# Side-chain requirements of a nanobody against a bacterial carbon monoxide dehydrogenase

The target was a bacterial carbon monoxide dehydrogenase, of which the sequence studied may represent a single domain. The binder was a nanobody (VHH) of 113 residues.

Target sequence: MISLGLNLIVHKSIGIVWDFLNNIEAVASCVPTMAKYQLIDDDTLRCDLRLKLGLIPLESKAEVKITRREENRCLKIEGRTEAGDSLKRFGKLKRDTITHLKIAIGFQQVGPKETLIDFQLRAQAEGQLKRVYDSIIRGQREKMERQFIANLELRLGVKTFVQARKQDSDRPVCM

Starting nanobody: DVQLVESGGGLVQPGGSLRLSCAASESTLSNIMMAWYRQGPGEQRELVAVIFSNGNTYYADSVKGRFTISRDNAKNMVYLLMSNLRPEDTAVYYCNRNMREPWGQGTQVTVSS

Predicted complex (target, then binder):
Amino acid sequence: MISLGLNLIVHKSIGIVWDFLNNIEAVASCVPTMAKYQLIDDDTLRCDLRLKLGLIPLESKAEVKITRREENRCLKIEGRTEAGDSLKRFGKLKRDTITHLKIAIGFQQVGPKETLIDFQLRAQAEGQLKRVYDSIIRGQREKMERQFIANLELRLGVKTFVQARKQDSDRPVCM
Amino acid sequence: DVQLVESGGGLVQPGGSLRLSCAASESTLSNIMMAWYRQGPGEQRELVAVIFSNGNTYYADSVKGRFTISRDNAKNMVYLLMSNLRPEDTAVYYCNRNMREPWGQGTQVTVSS
């Protein structure tokens, strides 16, 4: 099991933040590895994810769906990814090429015009697939988080602030 | 890579209207999320409007009720209809579908009495 967390303070009211982020395309538009996507229905998206390590593209395919929506409080997304050929070769993967994802985005008013956004990702991966993902996370997490934050700031038109400390195992806002 | 080309800007009086256009050279703009951004003198680029692939829209508070984003799938175009323009709308306007894509040249809108 892989668990990642990110907390941001945004200088926007919770309604404005919610109105943008309660859309699977809006969330996808902020993902730095998003190469292309197709909206299957209002809540379901298929996509190709790509991460370049030098000249070698590591690719995967995913399908994700919003499974719960609680206005101004919680957005839950579930899905699966499958490693592409380049990622299989890079990780010497033989049988465990599929990962199940659960993503939770929590929203909380924390000041007059300040919103806490709590991003949580949990990925079920085993054996060699988990070791590959752990290695990629160690090398790329900080860069990908900065890119994700920059994308979100552009979409919301504000600066954000990473909360001083967030443990990956901390209790999420959206349960 | 997709090249996005903005057009339709110009000089307009306060209260006037303009329609901006966004075209792509090598890719369809249908059934994907598209957005308009603007950058005023000495300011950071800011979101103006979004059209999602399902046709739903989202607007920045500063333009809500005055601007309309739309799409013409047959012509492969995305538009921004700007009405009741104000001096503070003066900016270079850009369209973009993916924040990883390079920004185009944009189209200048100047609202001046």
């Amino acid at each position: 099991m892989i668990s990642l967390g990110l907390n941001l303070i945004v200088h926007k009211s919770i309604g404005i933040v919610w109105d943008f982020l309660n859309n699977i395309e809006a969330v996808a538009s902020c993902v730095p590895t998003m190469a292309k996507y197709q909206l299957i229905d209002d809540d379901t998206l298929r996509c190709d994810l790509r991460l370049k390590l030098g000249l070698i593209p590591l690719e995967s395919k995913a399908e994700v769906k919003i499974t719960r929506r609680e206005e101004n409080r919680c957005l839950k997304i579930e899905g699966r990814t499958e490693a592409g050929d380049s990622l299989k070769r890079f990780g010497k993967l033989k049988r465990d090429t599929i990962t199940h994802l659960k993503i939770a985005i929590g929203f909380q008013q924390v000041g007059p015009k300040e919103t806490l956004i709590d991003f949580q990702l949990r990925a079920q991966a085993e054996g060699q697939l988990k070791r590959v993902y752990d290695s990629i996370i160690r090398g790329q997490r900080e860069k990908m988080e900065r890119q994700f934050i920059a994308n979100l700031e552009l979409r919301l038109g504000v600066k954000t602030f990473v909360q001083a400390r967030k443990q990956d195992s901390d209790r999420p806002v959206c349960m | 890579d997709v090249q996005l080309v903005e057009s339709g800007g110009g000089l307009v009086q306060p209260g006037g209207s303009l329609r901006l256009s966004c075209a792509a050279s090598e890719s369809t703009l249908s059934n994907i999320m598209m957005a308009w951004y603007r950058q005023g003198p000495g300011e950071q680029r800011e979101l103006v409007a979004v059209i999602f692939s399902n046709g739903n829209t989202y607007y920045a508070d500063s333009v809500k009720g005055r601007f309309t984003i739309s799409r013409d799938n047959a012509k492969n175009m995305v538009y921004l209809l700007m009405s009741n323009l104000r001096p503070e709308d003066t900016a270079v306007y850009y369209c973009n579908r993916n924040m990883r894509e390079p920004w185009g040249q944009g189209t200048q809108v100047t609202v001046s009495s």

The target site combined helical residues (including Ile16, Asp19, Phe20, Glu25, Ala26, Ser29, Leu154 and Arg155), strand residues (Lys36, Tyr37 and Leu39) and loop residues (Asn23, Met34 and Asp42). The starting nanobody met it with all three complementarity-determining regions (CDRs) and part of its framework. Numbering runs sequentially along each chain and follows no antibody convention.

All structures and effects on binding described here came from computational prediction, and none from laboratory measurement. Each variant was built on the running best, initially the starting nanobody, and compared with it.

## 1. Asn54Tyr

Binder Asn54, in CDR2, lay against target Asp42 and formed a hydrogen bond with it. Introducing Asn54Tyr was predicted to make binding weaker, and the starting design was retained. The variant could not be placed on the target with confidence. A long aromatic side chain may have been unable to reproduce the close polar contact between the amide and the carboxylate.

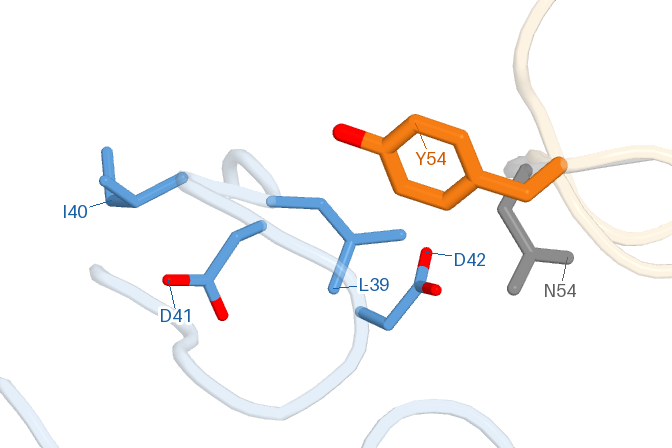
Asn54Tyr beside target Leu39, Ile40, Asp41 and Asp42, with the old side chain in gray, the new one in orange and target residues in blue. Here and below, any dashes link polar atoms that lie close in one sampled model; the text counts only contacts that most of the models share.

## 2. Met99Ile

In CDR3, binder Met99 rested against target Ser29, Cys30, Asn151, Leu154 and Arg155. The Met99Ile variant was predicted to bind better and became the running best. Isoleucine kept only the contacts with Asn151 and Leu154, while binder Arg100 gained a hydrogen bond to the backbone of target Met34. The shorter, less flexible side chain may have let the loop settle more favorably despite covering less surface.

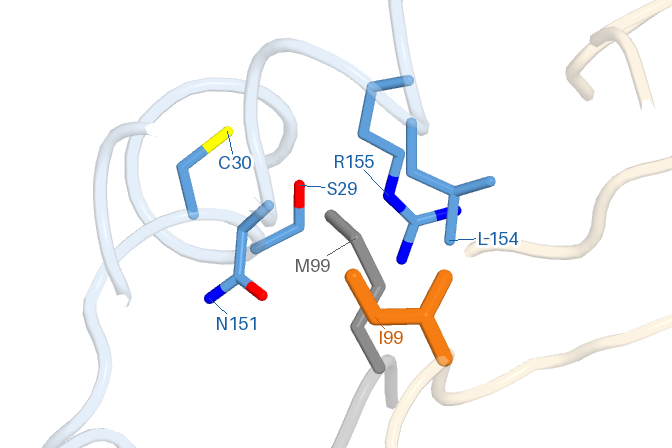
Met99Ile with target Ser29, Cys30, Asn151, Leu154 and Arg155.

## 3. Phe52Leu

The ring of binder Phe52, in CDR2, lay against target Phe20, Asn23, Glu25 and Ala26. Judged against the running best, Phe52Leu greatly diminished predicted binding and was discarded. No reliable binding mode emerged. Leucine preserves hydrophobicity but lacks a broad, flat face, which this patch probably required.

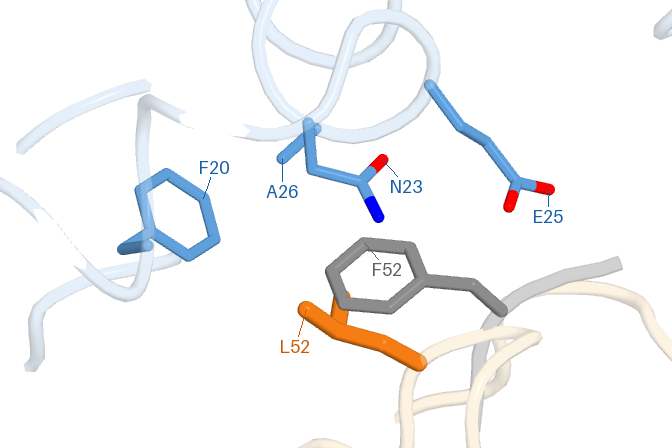
Phe52Leu with target Phe20, Asn23, Glu25 and Ala26.

## 4. Met33Tyr

Binder Met33, in CDR1, made backbone hydrogen bonds to target Glu25 and Tyr37 and packed against Glu25 and Ser29. Swapped into the running best, Met33Tyr severely impaired modelled binding and was not kept. The position of the nanobody became uncertain. Tyrosine offers the same backbone groups, so the likely cause was a rigid ring fitting poorly where a slender chain had lain.

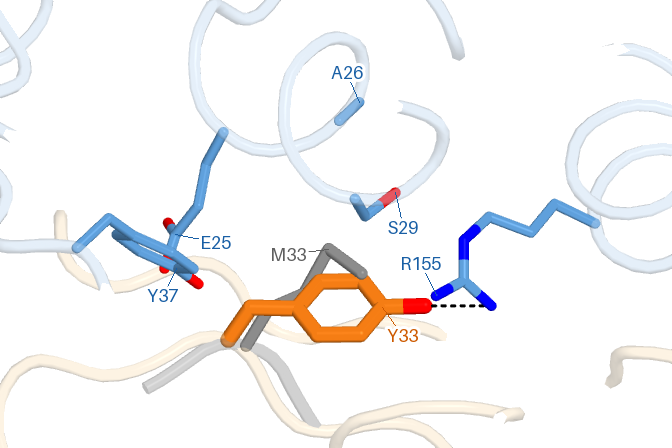
Met33Tyr with target Glu25, Ala26, Ser29, Tyr37 and Arg155.

## 5. Asn54Ser + Ile99Val

Binder Asn54 was hydrogen-bonded to target Asp42, and binder Ile99 contacted target Asn151 and Leu154. Adding Asn54Ser + Ile99Val was expected to make binding much weaker, so neither was carried forward. The prediction gave no dependable complex. Both substitutions shortened a contacting side chain and may have left it out of reach of its partners, but their effects could not be separated.

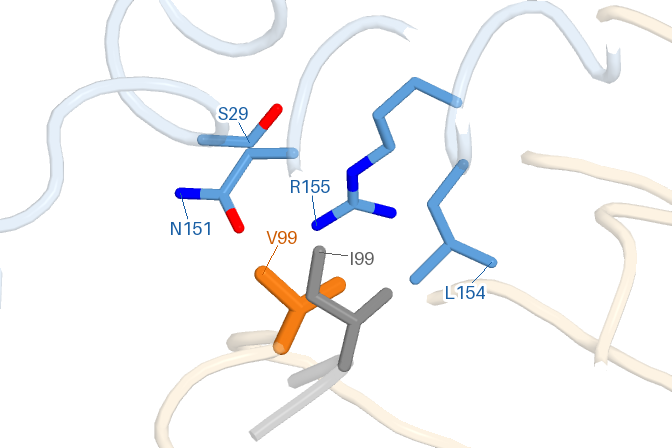
Ile99Val with target Ser29, Asn151, Leu154 and Arg155.

## 6. Phe52Met

Binder Phe52 covered the patch formed by target Phe20, Asn23, Glu25 and Ala26. The Phe52Met variant was predicted to bind far worse and was set aside, with no well-defined placement on the target. Methionine is similar in volume and can adapt its shape, so the result suggested that nonpolar bulk could not replace a rigid ring.

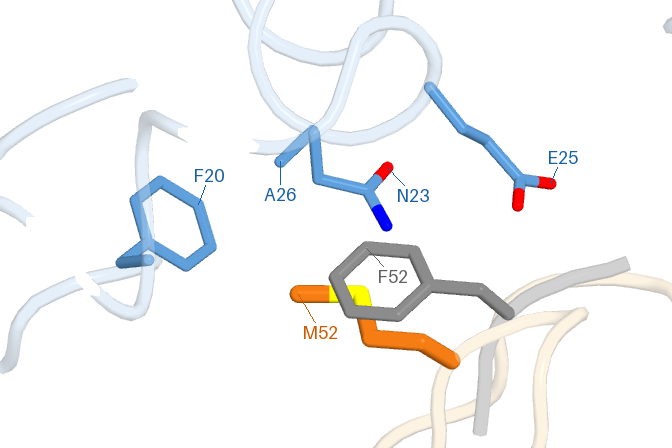
Phe52Met with target Phe20, Asn23, Glu25 and Ala26.

## 7. Ile32Met + Asn54Leu

Binder Ile32, in CDR1, only grazed target Glu25 and Tyr37, whereas binder Asn54 bonded to target Asp42. Relative to the running best, Ile32Met + Asn54Leu reduced predicted binding, and both were dropped. The arrangement of the complex was unresolved. Leucine resembles asparagine in shape but cannot donate a side-chain hydrogen bond to a carboxylate, a plausible cost, although Met32 may also have contributed.

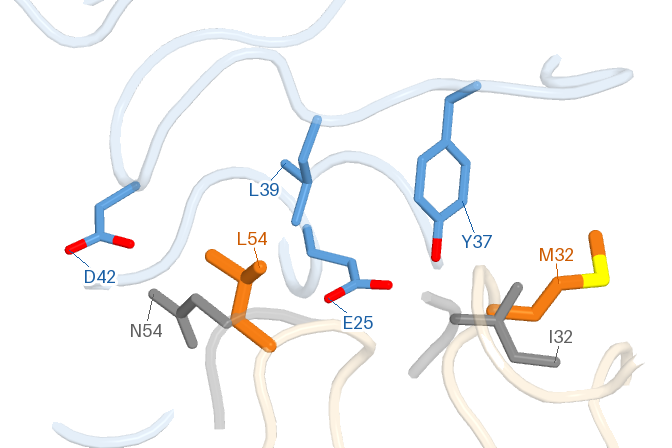
Asn54Leu and Ile32Met with target Glu25, Tyr37, Leu39 and Asp42.

## 8. Ser53His

Binder Ser53, in CDR2, hydrogen-bonded to target Glu25 through both backbone and side chain, and touched target Leu39. Placed in the running best, Ser53His sharply impaired computed binding and was rejected. No trustworthy pose was obtained. The small hydroxyl probably allowed the backbone to approach the same carboxylate, a geometry that an imidazole ring would crowd.

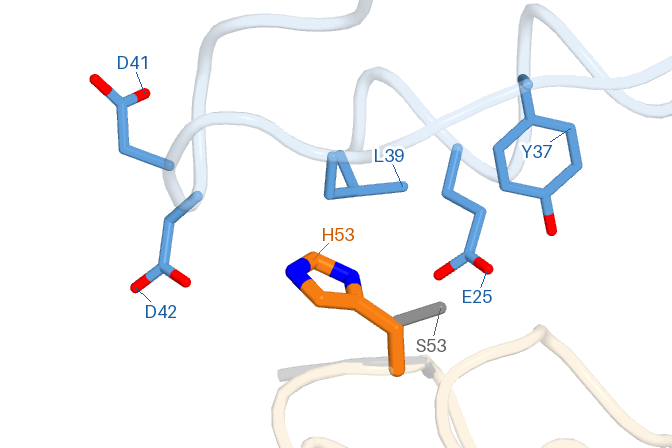
Ser53His with target Glu25, Tyr37, Leu39, Asp41 and Asp42.

## 9. Asn98Gly

Binder Asn98, in CDR3, had no persistent contact with the target. Introducing Asn98Gly was predicted to make binding much tighter, and this variant became the running best.

Gly98 itself only brushed target Arg155, but the surrounding interface shifted. Binder Ile99 left target Asn151 and Leu154 for target Tyr37, which binder Ile32 now also packed against. Binder Met33 gained contact with target Arg155, while binder Asp61 lost contact with target Ile16. Glycine permits backbone conformations unfavorable to other residues, and this freedom may have let CDR3 reseat itself.

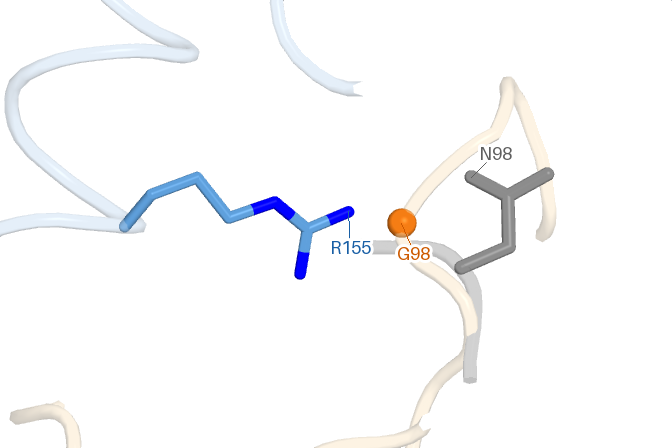
Asn98Gly beside target Arg155.

## 10. Ala35Leu + Tyr58Trp

Binder Ala35, in CDR1, made no stable target contact, and binder Tyr58, in CDR2, lay against target Ile16 and Phe20. The Ala35Leu + Tyr58Trp variant was predicted to bind far better, and both substitutions entered the running best.

Leu35 made only glancing contact with target Arg155. Trp58 packed against target Ile16, Asp19 and Phe20 and hydrogen-bonded to the Ile16 backbone. Nearby, binder Val50 reached target Phe20, binder Asn56 bonded to target Asn23, and binder Asp61 returned to Ile16, although binder Met33 lost Arg155. An indole, with its wide face and hydrogen-bond donor, plausibly suited this helical surface, but the gain could be assigned only to the pair.

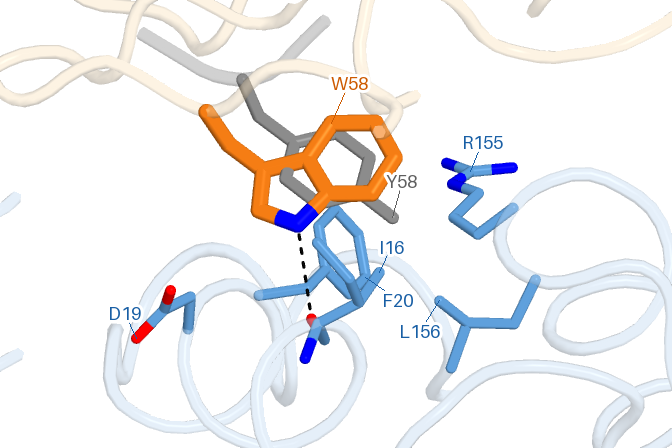
Tyr58Trp with target Ile16, Asp19, Phe20, Arg155 and Leu156.

## 11. Ile32Phe + Phe52Leu

Binder Ile32 now rested on target Tyr37, and binder Phe52 remained on target Phe20, Asn23, Glu25 and Ala26. Compared with the running best, Ile32Phe + Phe52Leu greatly diminished predicted binding and was discarded. The nanobody had no convincing orientation. Phe52Leu alone had been similarly damaging in an earlier background and could account for this, leaving the effect of Phe32 unknown.

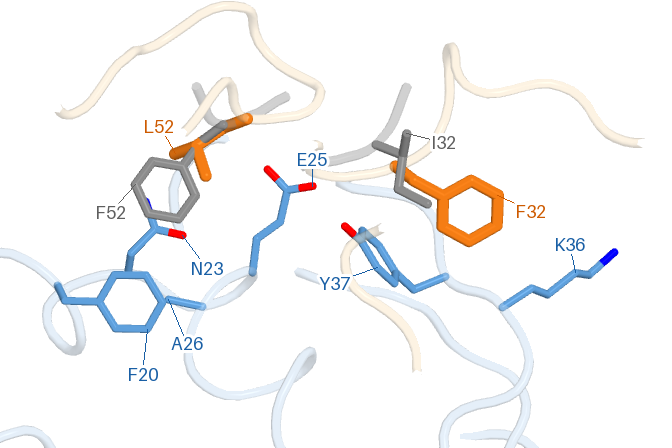
Phe52Leu and Ile32Phe with target Phe20, Asn23, Glu25, Ala26, Lys36 and Tyr37.

## 12. Ile32Tyr + Met33Asn

Binder Ile32 contacted target Tyr37, while binder Met33 made backbone bonds to target Glu25 and Tyr37 and lay against Glu25 and Ser29. Swapped into the running best, Ile32Tyr + Met33Asn severely impaired modelled binding, and neither was retained. The model settled on no credible complex. A short polar residue may have lost the packing of methionine, or the adjacent ring may have displaced CDR1.

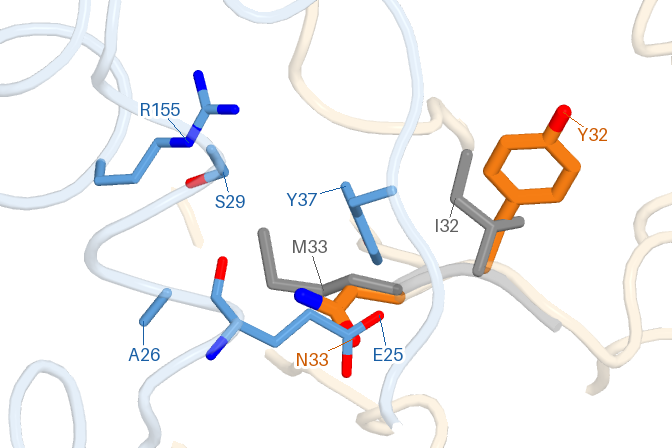
Met33Asn and Ile32Tyr laid onto the earlier design's pose, with target Glu25, Ala26, Ser29, Tyr37 and Arg155.

## 13. Phe52Lys

Binder Phe52 sat between target Phe20, Asn23, Glu25 and Ala26. Adding Phe52Lys was expected to make binding much weaker, and the running best stood. No secure binding mode was found. Although lysine could in principle pair with Glu25, any such attraction apparently failed to offset the loss of the ring, as the earlier nonpolar replacements had failed to do.

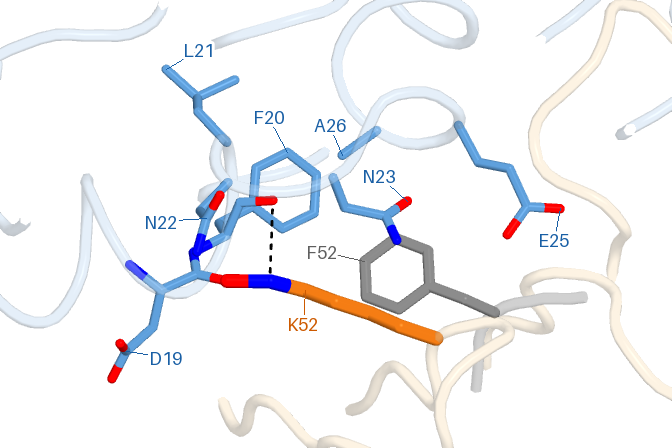
Phe52Lys with target Asp19, Phe20, Asn23, Glu25 and Ala26.

## 14. Ile32Trp + Trp58Ile

Binder Ile32 touched target Tyr37, and binder Trp58 covered target Ile16, Asp19 and Phe20 while bonding to the Ile16 backbone. The Ile32Trp + Trp58Ile variant was predicted to bind worse and was not adopted.

Trp32 reached target Lys36 as well as Tyr37. Ile58 kept Asp19 and Phe20 but lost both packing and bonding with Ile16. Binder Tyr37 gained a hydrogen bond to the backbone of target Leu154, whereas binder Leu47, Val50 and Ser53 lost packing against target Arg155, Phe20 and Leu39, respectively. Removal of the indole at position 58 was a plausible cause, though it was not isolated.

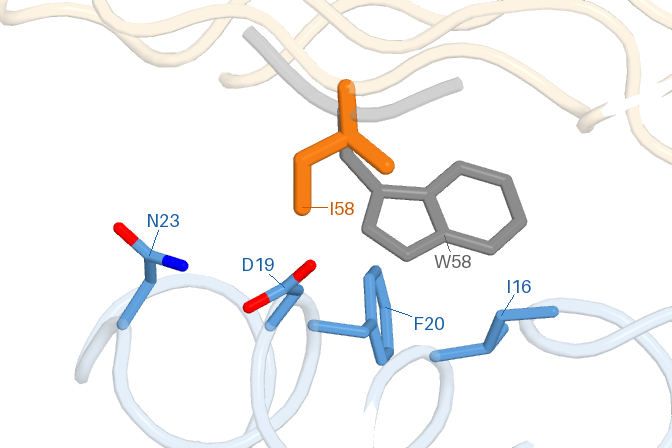
Trp58Ile with target Ile16, Asp19, Phe20 and Asn23.

## 15. Tyr59Leu

Binder Tyr59, in CDR2, made only marginal contact with target Ile16. Judged against the running best, Tyr59Leu greatly diminished predicted binding and was dropped. Leu59 had no lasting target contact. Binder Asn54 shifted its packing from target Leu39 to Asp42, and binder Asn56 lost its hydrogen bond to target Asn23. These changes hardly explained so large an effect; the tyrosine may have supported the conformation of CDR2.

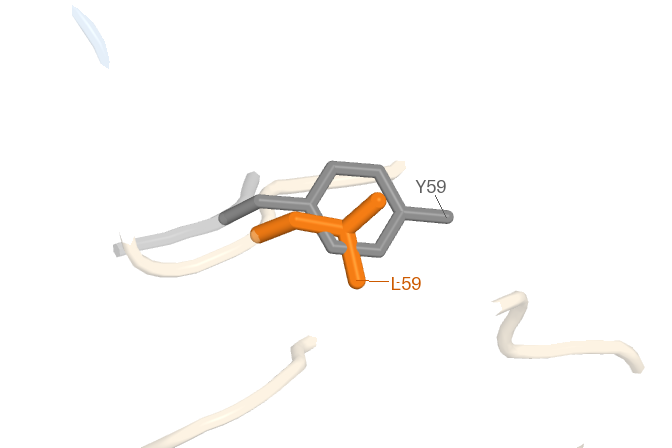
Tyr59Leu, with no target residue close enough to be drawn.

## 16. Ile32Val

Binder Ile32 lay against the target's Tyr37. Placed in the running best, Ile32Val left computed binding about the same and was not carried forward. Valine preserved the contact, and the binder's own Tyr37 gained a hydrogen bond to the backbone of target Leu154. The extra carbon of isoleucine therefore appeared dispensable.

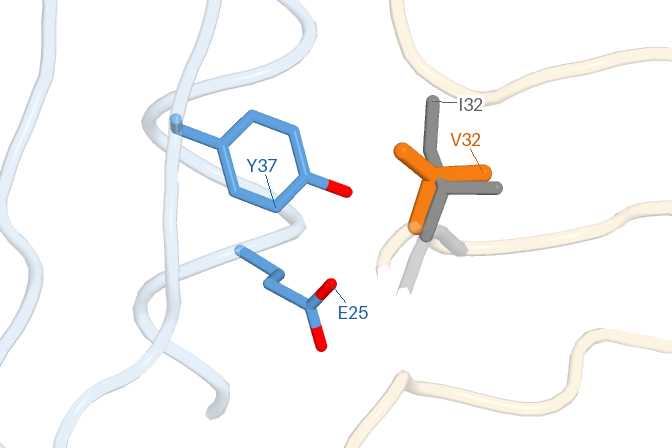
Ile32Val with target Glu25 and Tyr37.

## 17. Phe52Leu

Binder Phe52 still contacted target Phe20, Asn23, Glu25 and Ala26, now in a design carrying Leu35, Trp58 and Gly98. Introducing Phe52Leu was predicted to make binding much weaker, and phenylalanine was kept. The placement of the nanobody was again doubtful, suggesting that gains elsewhere had not relieved its dependence on this ring.

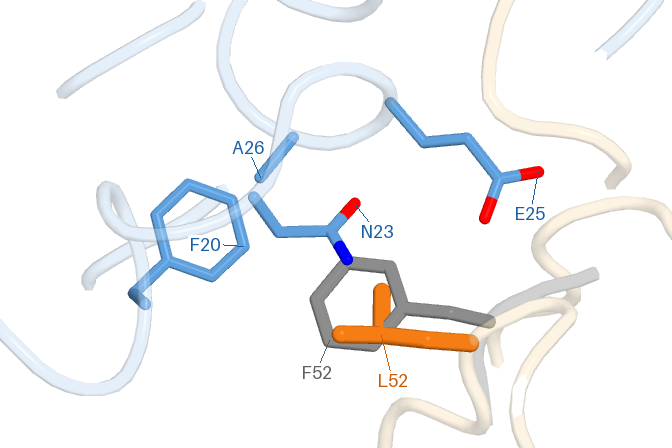
Phe52Leu with target Phe20, Asn23, Glu25 and Ala26.

## 18. Met33Arg

Binder Met33 packed against target Glu25 and Ser29, with its backbone bonded to target Glu25 and Tyr37. The Met33Arg variant was predicted to bind far worse and was discarded. It yielded no reliable pose. Arginine is flexible, but its bulky, charged tip may have been hard to accommodate near target Arg155. As with the other replacements, the narrow nonpolar fit of methionine seemed to have been lost.

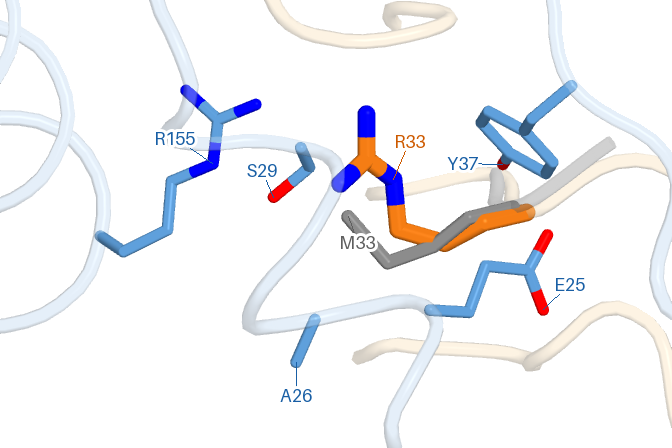
Met33Arg laid onto the earlier design's pose, with target Glu25, Ala26, Ser29, Tyr37 and Arg155.

## The final design and the requirements of the site

The best design overall was variant 10, carrying Ala35Leu + Tyr58Trp + Asn98Gly + Met99Ile. It was predicted to bind far better than the starting nanobody, through a confidently modelled interface.

Final nanobody: DVQLVESGGGLVQPGGSLRLSCAASESTLSNIMMLWYRQGPGEQRELVAVIFSNGNTWYADSVKGRFTISRDNAKNMVYLLMSNLRPEDTAVYYCNRGIREPWGQGTQVTVSS

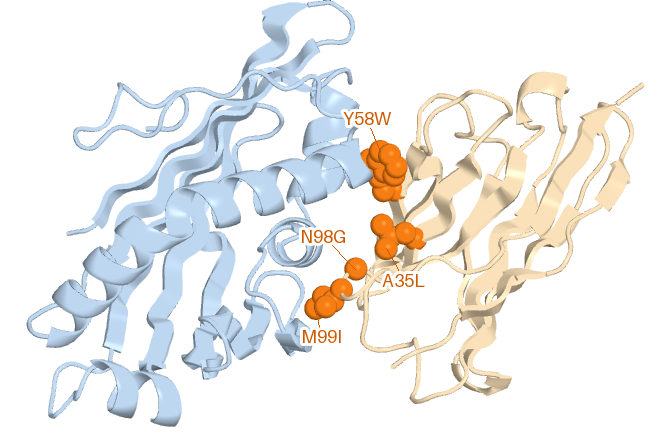
The whole final complex, with the target in pale blue, the binder in pale orange and the side chains that differ from the start as orange spheres.

The predictions favored keeping the binder residues gathered around target Glu25: a slender, nonpolar methionine at 33, an aromatic phenylalanine at 52 and a small, hydrogen-bonding serine at 53. Beside them, they favored asparagine at 54 for target Asp42, and tryptophan at 58, introduced together with Leu35, for target Ile16, Asp19 and Phe20.

In CDR3 they favored glycine at 98, whose backbone bonded to target Arg155 in the final model, and isoleucine at 99, which lay against target Met34, Lys36 and Tyr37. Isoleucine or valine served about equally at binder position 32. Framework Tyr37, Leu47 and Trp103 of the binder covered target Leu154 and Arg155, but were never varied.

The predictions disfavored leucine, methionine or lysine at binder position 52, a ring at 53 or 54, and tyrosine or arginine at 33, the positive charges being unhelpful despite the nearby glutamate. They also disfavored replacing binder Tyr59 with leucine, even though that tyrosine scarcely reached the target.